The binder covers a surface of beta strands and adjoining loops on a DUF7448 domain-containing protein from Prevotella. The strands present tyrosines, aliphatic side chains and scattered charges, while the loops carry acidic residues and neighboring cysteines. The binder is a helical miniprotein of 91 residues.

Target: MRYENLKITEIGDEYIILENDDKEKLMVSSYHSTDCCEYHYLDFSAVKDMIEDDMLFCIDTEDPMSFFCKVEDFGIRLLPTNNHPISVPGYGSNNGYYNSHIDLIVEDMRFHKEILKIDASECQNIKWR

Starting binder: GPPLNPVLTRDRVKGAMMKALVSGDQEEDLRKARRLFERLGASEASLDAYVNAVRRYLAEVKANPGMTPEEHKAAQDAAYEESVREEARRQ

Folding the sequences together gives this model.
Amino acid sequence: MRYENLKITEIGDEYIILENDDKEKLMVSSYHSTDCCEYHYLDFSAVKDMIEDDMLFCIDTEDPMSFFCKVEDFGIRLLPTNNHPISVPGYGSNNGYYNSHIDLIVEDMRFHKEILKIDASECQNIKWR
Amino acid sequence: GPPLNPVLTRDRVKGAMMKALVSGDQEEDLRKARRLFERLGASEASLDAYVNAVRRYLAEVKANPGMTPEEHKAAQDAAYEESVREEARRQ
């Protein structure tokens, strides 16, 4: 399934919302399976510094890496179809006893349905404590 | 609409607990977590319960300096379990 001509319409700290003229509405966020005492996330608020009004995105469930790329030890970059990439830094706090796994999640907001769940582990700057 | 994923929700609430604990601005982190769940479609009752879970955990940590990792896990689990009971009572 392919979602075309998406624009970012809302930028939160832990998510972005994308919409198009076909009334498709998607949330992109990070997910970490937490057991205790650590946390890992992508800081989507950084999108505010790089977003431009004309940026369009395509999310293709058969080619999810066309929407973003991983940047080891830093985060991800969102890939507009018509503009420069947008950097989204990742962070973590861990003492070496807990997992540091992160997923990038794409959800359909109209139906609360997971569209994509993609491993983005190693895409964060971990503070080992 | 469809219910929130319970495993994902549990982990997000516990993640909010830890983020709020290590942050220098706990009230700001509570507002951010509430907003995320709101945009995910949580009911007002669920939002209140999740915020209360984070507050219960932070209060437990404040009352018990020097908690071990095992004690932290137990406190987080207990605070989340109470939020599930609170949510159920409101529905």

All structures and binding effects described here are computed, not measured. Each design alters the incumbent, the best binder so far, and is compared with it. Replacements always refer to binder residues.

## Design 1: Leu30Ile

Leu30, in helix 2, makes no lasting contact with the target. The predicted outcome of Leu30Ile is no real change in binding. The isoleucine also stays clear of the target, so exchanging these hydrophobic isomers probably matters little to the interface. The starting binder remains the incumbent.

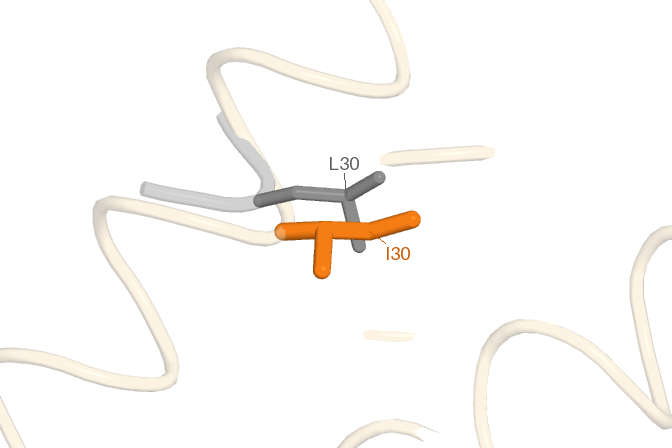
Leu30Ile, with the old side chain gray and the new one orange; target residues, blue in these close-ups, are too distant to appear. The close-ups each come from a single predicted structure, whose polar contacts are dashed; the text follows the consensus of the predictions, so the two can differ.

## Design 2: Asp29Gln + Arg39Asn

Both positions lie in helix 2. Asp29 has no stable contact, while Arg39 rests against the target's Glu10, Tyr15 and Ile17, forming a salt bridge with Glu10 but lying near the like-charged Lys25. The variant shows improved predicted binding and becomes the incumbent.

Gln29 grazes the target's Asp13. Asn39 hydrogen-bonds to the target's Glu10 and Tyr15 and keeps the Ile17 contact. Binder Lys19 gains a salt bridge to target Asp13, although binder Met18 and Val22 lose some packing. A neutral amide may suit a patch bearing both charges, but the replacements' contributions cannot be separated.

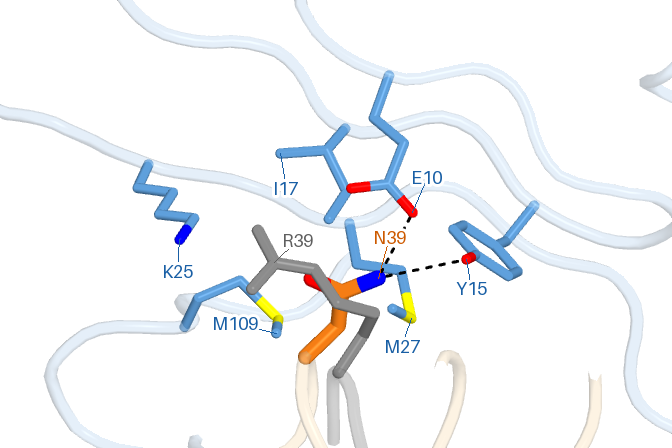
Arg39Asn among the target's Glu10, Tyr15, Ile17 and Lys25.

## Design 3: Asn39Arg + Gln76Phe

Asn39 hydrogen-bonds to the target's Glu10 and Tyr15, and Gln76, in helix 4, lies against its Cys36. With Asn39Arg + Gln76Phe in place, predicted binding falls sharply, and the incumbent stands.

Arg39 trades those hydrogen bonds for a salt bridge to the target's Glu10 and again approaches its Lys25. Phe76 has no persistent contact. Either the returning repulsion or the lost cysteine contact could be responsible.

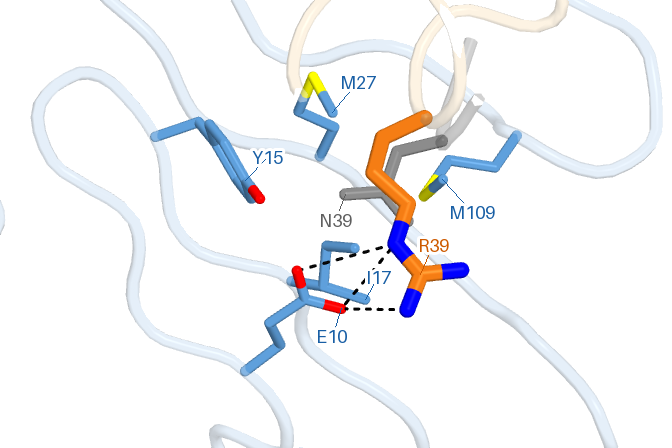
Asn39Arg beside the target's Glu10, Tyr15 and Ile17.

## Design 4: Pro69Val

Pro69, in helix 4, only brushes the target's Cys36, Cys37 and Tyr98. Following Pro69Val, the complex shows unchanged predicted binding. Valine skims the same residues, suggesting that either small nonpolar side chain serves at this edge. Proline stays.

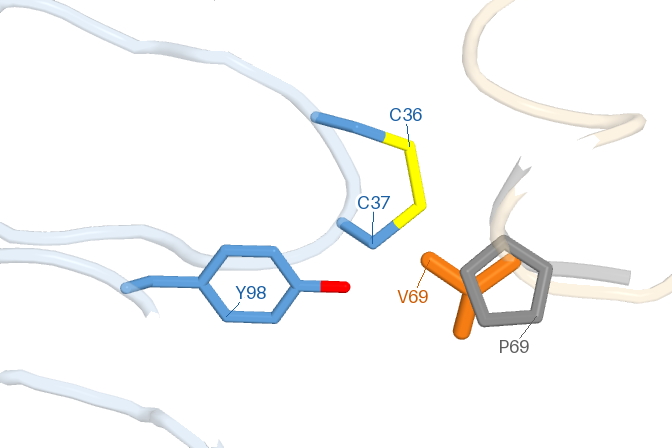
Pro69Val near the target's Cys36, Cys37 and Tyr98.

## Design 5: Arg12His + Met18Val

In helix 1, Arg12 hydrogen-bonds to the target's Ser29 and pairs with its Glu107, while Met18 lies against its Cys37. The modeled complex suggests that Arg12His + Met18Val loosens binding, so neither is kept.

His12 holds no contact, and Val18 only grazes the target loop from Thr34 to Glu38. Histidine is shorter than arginine and mostly uncharged, which could explain the lost polar links, though the valine may share in the decline.

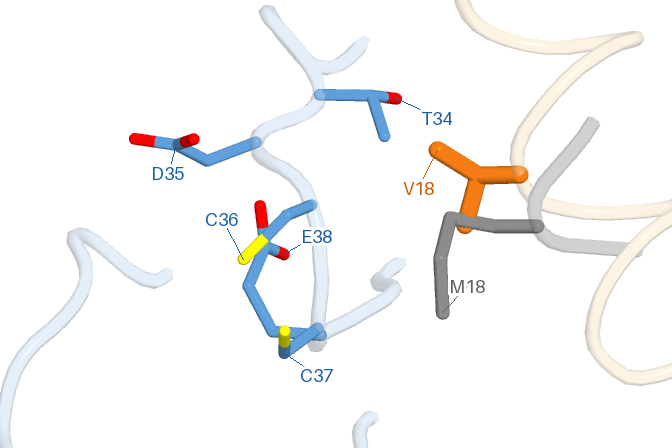
Met18Val beside the target loop from Thr34 to Glu38.

## Design 6: Leu47Ala

Leu47 sits in helix 3, without lasting target contact. The predicted outcome of Leu47Ala is a large gain in binding, and this design becomes the incumbent.

Ala47 does not reach the target either, but contacts shift elsewhere. Binder Asp11 gains a hydrogen bond to target Ser33. Binder Arg12 leaves the target's Glu107, hydrogen-bonds to its Ser30 backbone and settles against its Tyr31, while binder Leu36 loses target Met27. The smaller side chain may let the helices seat differently, although the contacts do not establish a cause.

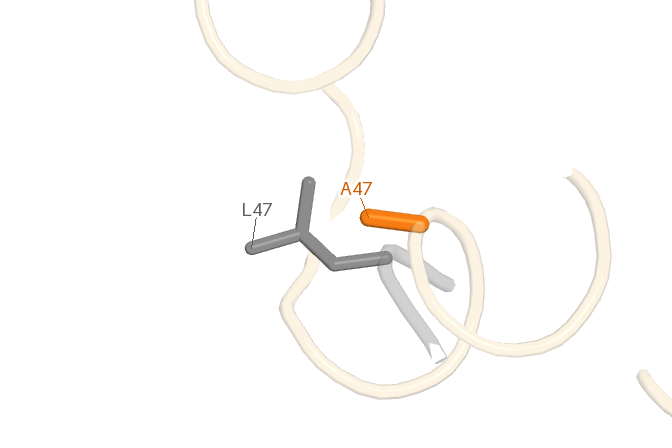
Leu47Ala, with no target residue near enough to draw.

## Design 7: Leu8Arg

Leu8, in helix 1, rests on the target's Tyr31. The Leu8Arg variant shows improved predicted binding and takes over as incumbent.

Arginine keeps the Tyr31 contact, extends to the target's Ile105 and forms a salt bridge with its Glu114. The long aliphatic stem probably stands in for leucine while the charged tip adds an interaction, despite the target's nearby Lys117. Binder Lys19 also pairs with target Glu14, while binder Asp11 loses its hydrogen bond to target Ser33.

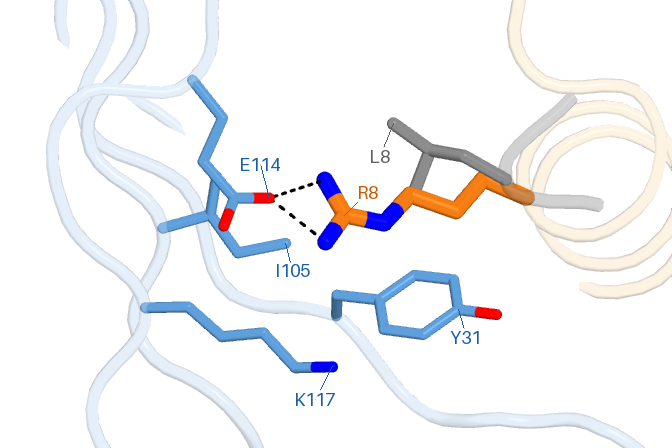
Leu8Arg with the target's Tyr31, Ile105, Glu114 and Lys117.

## Design 8: Lys14Leu + Leu40Tyr

Lys14, in helix 1, hydrogen-bonds to the backbone of the target's Asp35, and Leu40, in helix 2, leans on its Met27. With both replacements in place, predicted binding falls steeply, and they are discarded.

Leu14 cannot donate a side-chain hydrogen bond and loses contact. Tyr40 keeps the target's Met27, reaches Met109 and hydrogen-bonds to Glu107, while binder Arg8 leaves target Ile105. The lost backbone bond or the extra bulk may outweigh the tyrosine's new contacts.

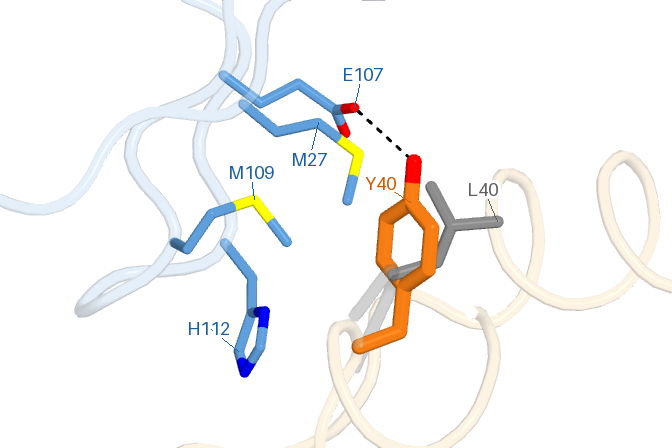
Leu40Tyr among the target's Met27, Glu107, Met109 and His112.

## Design 9: Leu36Ala + Leu40Ala

These helix 2 leucines cover the target's Tyr15 and Met27, respectively. Following Leu36Ala + Leu40Ala, the complex shows impaired predicted binding, and the leucines stay.

Ala36 still meets the target's Tyr15, but Ala40 scarcely reaches Met27. Binder Arg12 also abandons the target's Ser29, Ser30 and Tyr31 for its Glu107. Thinner hydrophobic packing and this displacement are both plausible causes.

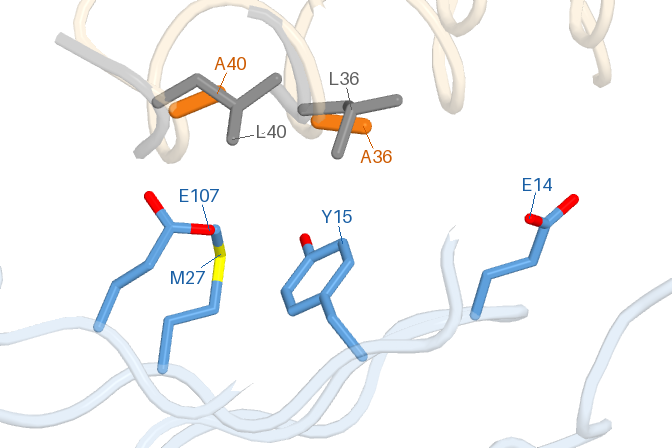
Leu36Ala + Leu40Ala facing the target's Tyr15 and Met27.

## Design 10: His72Gln

His72, in helix 4, lightly touches the target's Cys36 and Cys37. The modeled complex suggests that His72Gln does not change binding. Glutamine fits more closely against Cys37, but this peripheral contact appears to add little. The incumbent is retained.

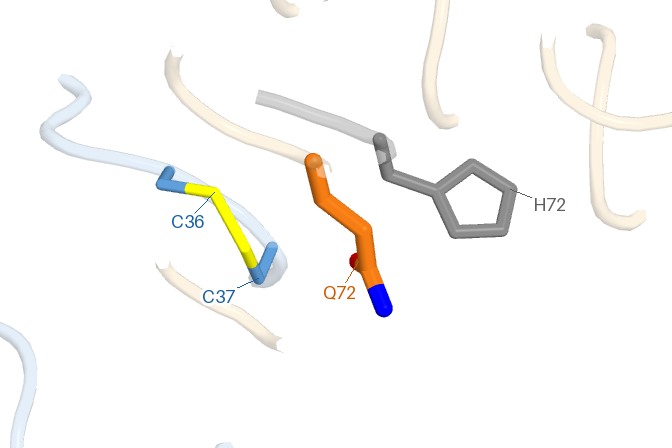
His72Gln next to the target's Cys36 and Cys37.

## Design 11: Asp11Tyr + Leu40Arg

Asp11, in helix 1, hydrogen-bonds to the target's Tyr31 and lies against its Ser33, while Leu40 contacts its Met27. The predicted outcome of Asp11Tyr + Leu40Arg is a large loss of binding, so the incumbent holds.

Tyr11 meets the target's Thr34 instead. Arg40 retains the target's Met27 and gains a salt bridge to Glu107 and a backbone hydrogen bond with His112. Binder Arg8 and Met18 lose target Ile105 and Cys37, respectively. The larger side chains may unsettle helix 1, though neither is tested alone.

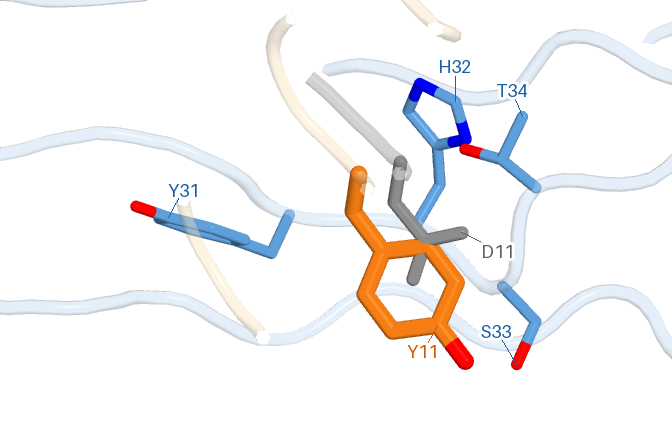
Asp11Tyr beside the target's Tyr31, Ser33 and Thr34.

## Design 12: Pro2Leu

Pro2, in the N-terminal loop, rests against the target's Phe111 and His112. The Pro2Leu variant shows unchanged predicted binding and is not adopted. Leucine keeps only a glancing contact with Phe111, so the proline's packing probably contributes little.

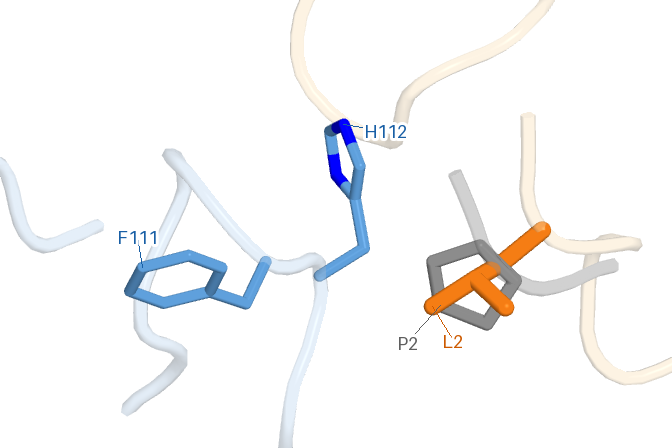
Pro2Leu near the target's Phe111 and His112.

## Design 13: Arg12Ile + Leu40Ser

Arg12 hydrogen-bonds to the target's Ser29 and Ser30 backbone and lies along its Tyr31, while Leu40 covers its Met27. With Arg12Ile + Leu40Ser in place, predicted binding falls markedly, and the pair is dropped.

Ile12 has no lasting contact, Ser40 only skims the surface, and binder Lys14 loses its bond to target Asp35. Removing polar links from one helix and hydrophobic cover from the other likely compounds the cost.

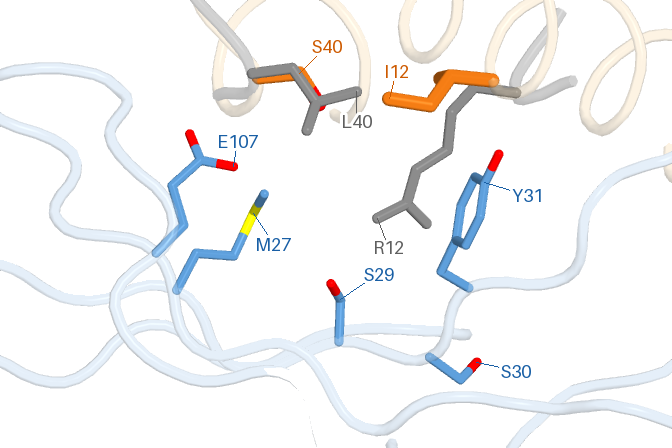
Arg12Ile + Leu40Ser with the target's Met27, Ser29, Ser30, Tyr31 and Glu107.

## Design 14: Gly1Glu

Gly1, at the binder's N-terminus, brushes the target's His112. Following Gly1Glu, the complex shows essentially the same predicted binding. The glutamate finds no stable partner, as might be expected at a mobile chain end. Glycine stays.

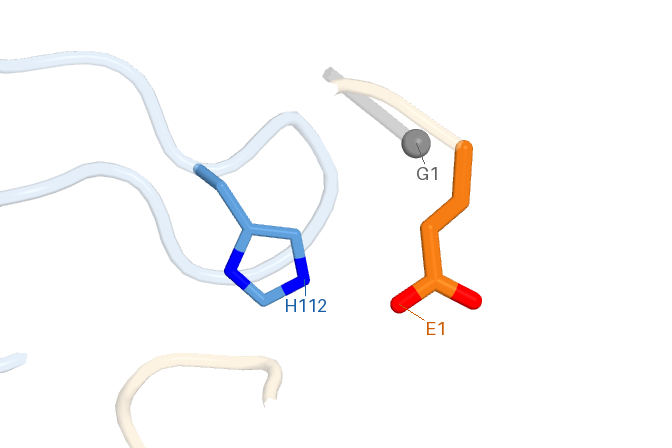
Gly1Glu near the target's His112.

## Design 15: Arg12Val

Arg12 engages the target strand at Ser29, Ser30 and Tyr31. The modeled complex suggests that Arg12Val loosens binding relative to the incumbent, which is kept.

Valine loses these contacts, and binder Arg8 switches from the target's Glu114 to its Glu107. This single replacement ties the loss to position 12, probably because a short nonpolar side chain can neither reach the strand nor hydrogen-bond to it.

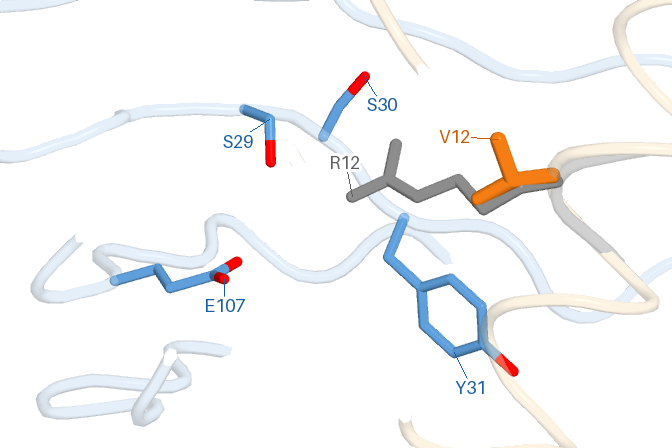
Arg12Val opposite the target's Ser29, Ser30, Tyr31 and Glu107.

## Design 16: Arg8Leu + Asn39Arg

Arg8 contacts the target's Tyr31, Ile105 and Glu114, and Asn39 hydrogen-bonds to its Glu10 and Tyr15. The predicted outcome of restoring both starting residues is a large loss of binding, and the incumbent stands.

Leu8 retains only the target's Tyr31. Arg39 forms a salt bridge with the target's Glu10 but again sits near its Lys25. Design 7 suggests that position 8 explains part of the loss, and repulsion at position 39 may add to it.

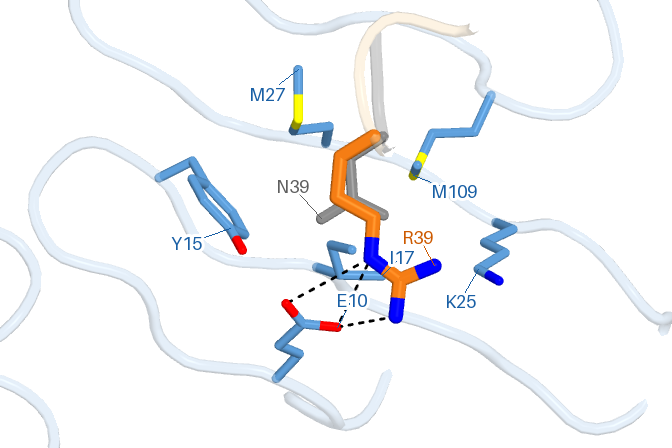
Asn39Arg among the target's Glu10, Tyr15, Ile17, Lys25 and Met109.

## Design 17: Lys19Glu

Lys19, in helix 1, forms salt bridges with the target's Asp13 and Glu14. The Lys19Glu variant shows greatly reduced predicted binding and is set aside.

Glu19 loses those bridges and places a negative charge near target Glu14, while binder Lys14 loses its bond to target Asp35. Turning attraction into repulsion beside this acidic loop is the likely cause.

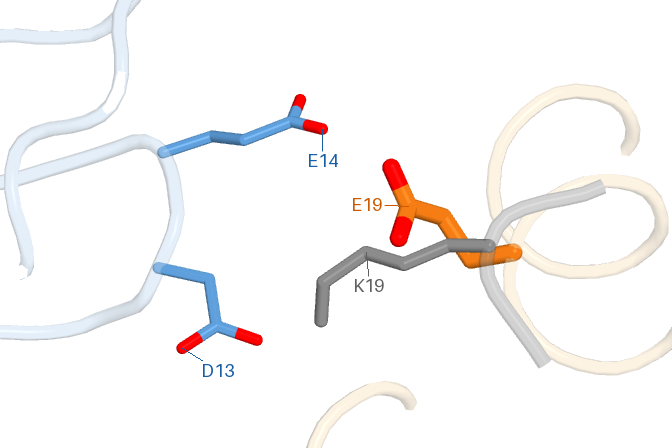
Lys19Glu facing the target's Asp13 and Glu14.

## Design 18: Gly15Gln + Met18Asp

In helix 1, Gly15 has no regular contact and Met18 rests on the target's Cys37. With Gly15Gln + Met18Asp in place, predicted binding stays level, leaving the incumbent unchanged.

Gln15 lies against the target's Tyr39, while Asp18 only grazes its Cys37 and Glu38. The new contact may offset the weakened one, or both positions may simply be tolerant.

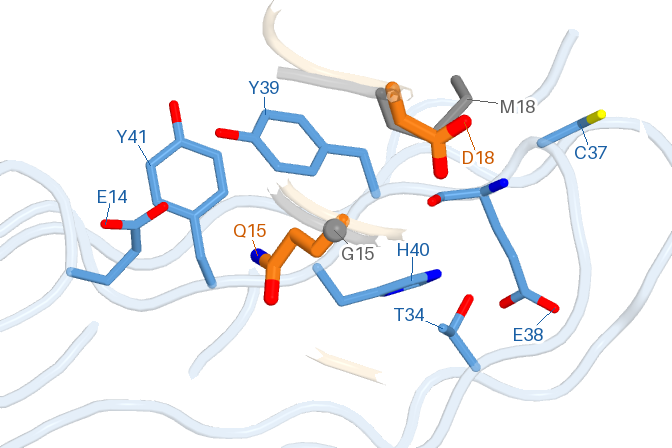
Gly15Gln + Met18Asp near the target's Cys37, Glu38 and Tyr39.

## Design 19: Arg12Lys

Arg12 hydrogen-bonds to the target's Ser29 and Ser30 backbone while lying against its Tyr31. Following Arg12Lys, the complex shows impaired predicted binding, so arginine stays.

Lysine keeps the bond to the target's Ser30 and pairs with its Glu14, but loses Ser29 and Tyr31. Binder Arg8 also leaves the target's Ile105 and Glu114 for its Glu107. Positive charge alone seems insufficient: arginine's flat guanidinium group can donate hydrogen bonds in several directions, a geometry that lysine, histidine, isoleucine and valine do not reproduce.

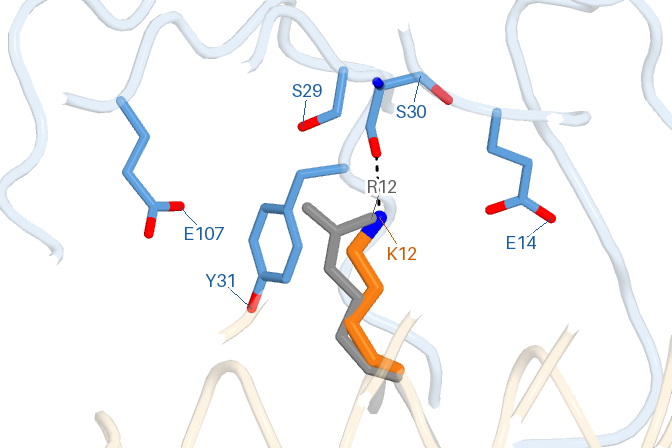
Arg12Lys with the target's Glu14, Ser29, Ser30 and Tyr31.

## The resulting binder

The best binder is design 7, carrying Leu8Arg + Asp29Gln + Arg39Asn + Leu47Ala. Its interface is modeled with confidence, and its predicted binding is far better than that of the starting binder.

Final binder: GPPLNPVRTRDRVKGAMMKALVSGDQEEQLRKARRLFENLGASEASADAYVNAVRRYLAEVKANPGMTPEEHKAAQDAAYEESVREEARRQ

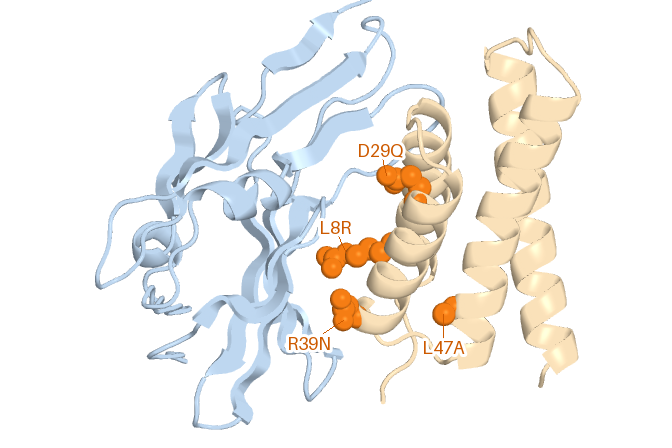
The final complex, with the target pale blue, the binder pale orange and the side chains that differ from the start as orange spheres.

## What the target asks of a binder

The predictions favor an interface carried by helices 1 and 2. On helix 1, single replacements support arginine at position 8, spanning the target's Tyr31, Ile105 and Glu114; arginine at 12, bonding to its Ser29 and Ser30; and lysine at 19, facing its Asp13 and Glu14. Binder Asp11 and Lys14 supply hydrogen bonds that appear worth keeping, though each is changed only alongside another residue.

On helix 2, the evidence comes from paired replacements. It favors a neutral amide at 39, between the target's Glu10 and Tyr15, and leucines at 36 and 40 over its Tyr15 and Met27. Binder Lys32 and Arg35 pair with target Asp13 and Glu10 but remain untested. Away from the interface, alanine is strongly preferred to leucine at 47, whereas the replacements tried at 1, 2, 30, 69 and 72 make little predicted difference.

The predictions argue against an acidic residue at 19, against substitutes for Arg12, even lysine, and more tentatively against arginine at 39 or a much larger or smaller side chain at 40. They also give no reason to accept a new salt bridge at the expense of established hydrogen bonds and packing.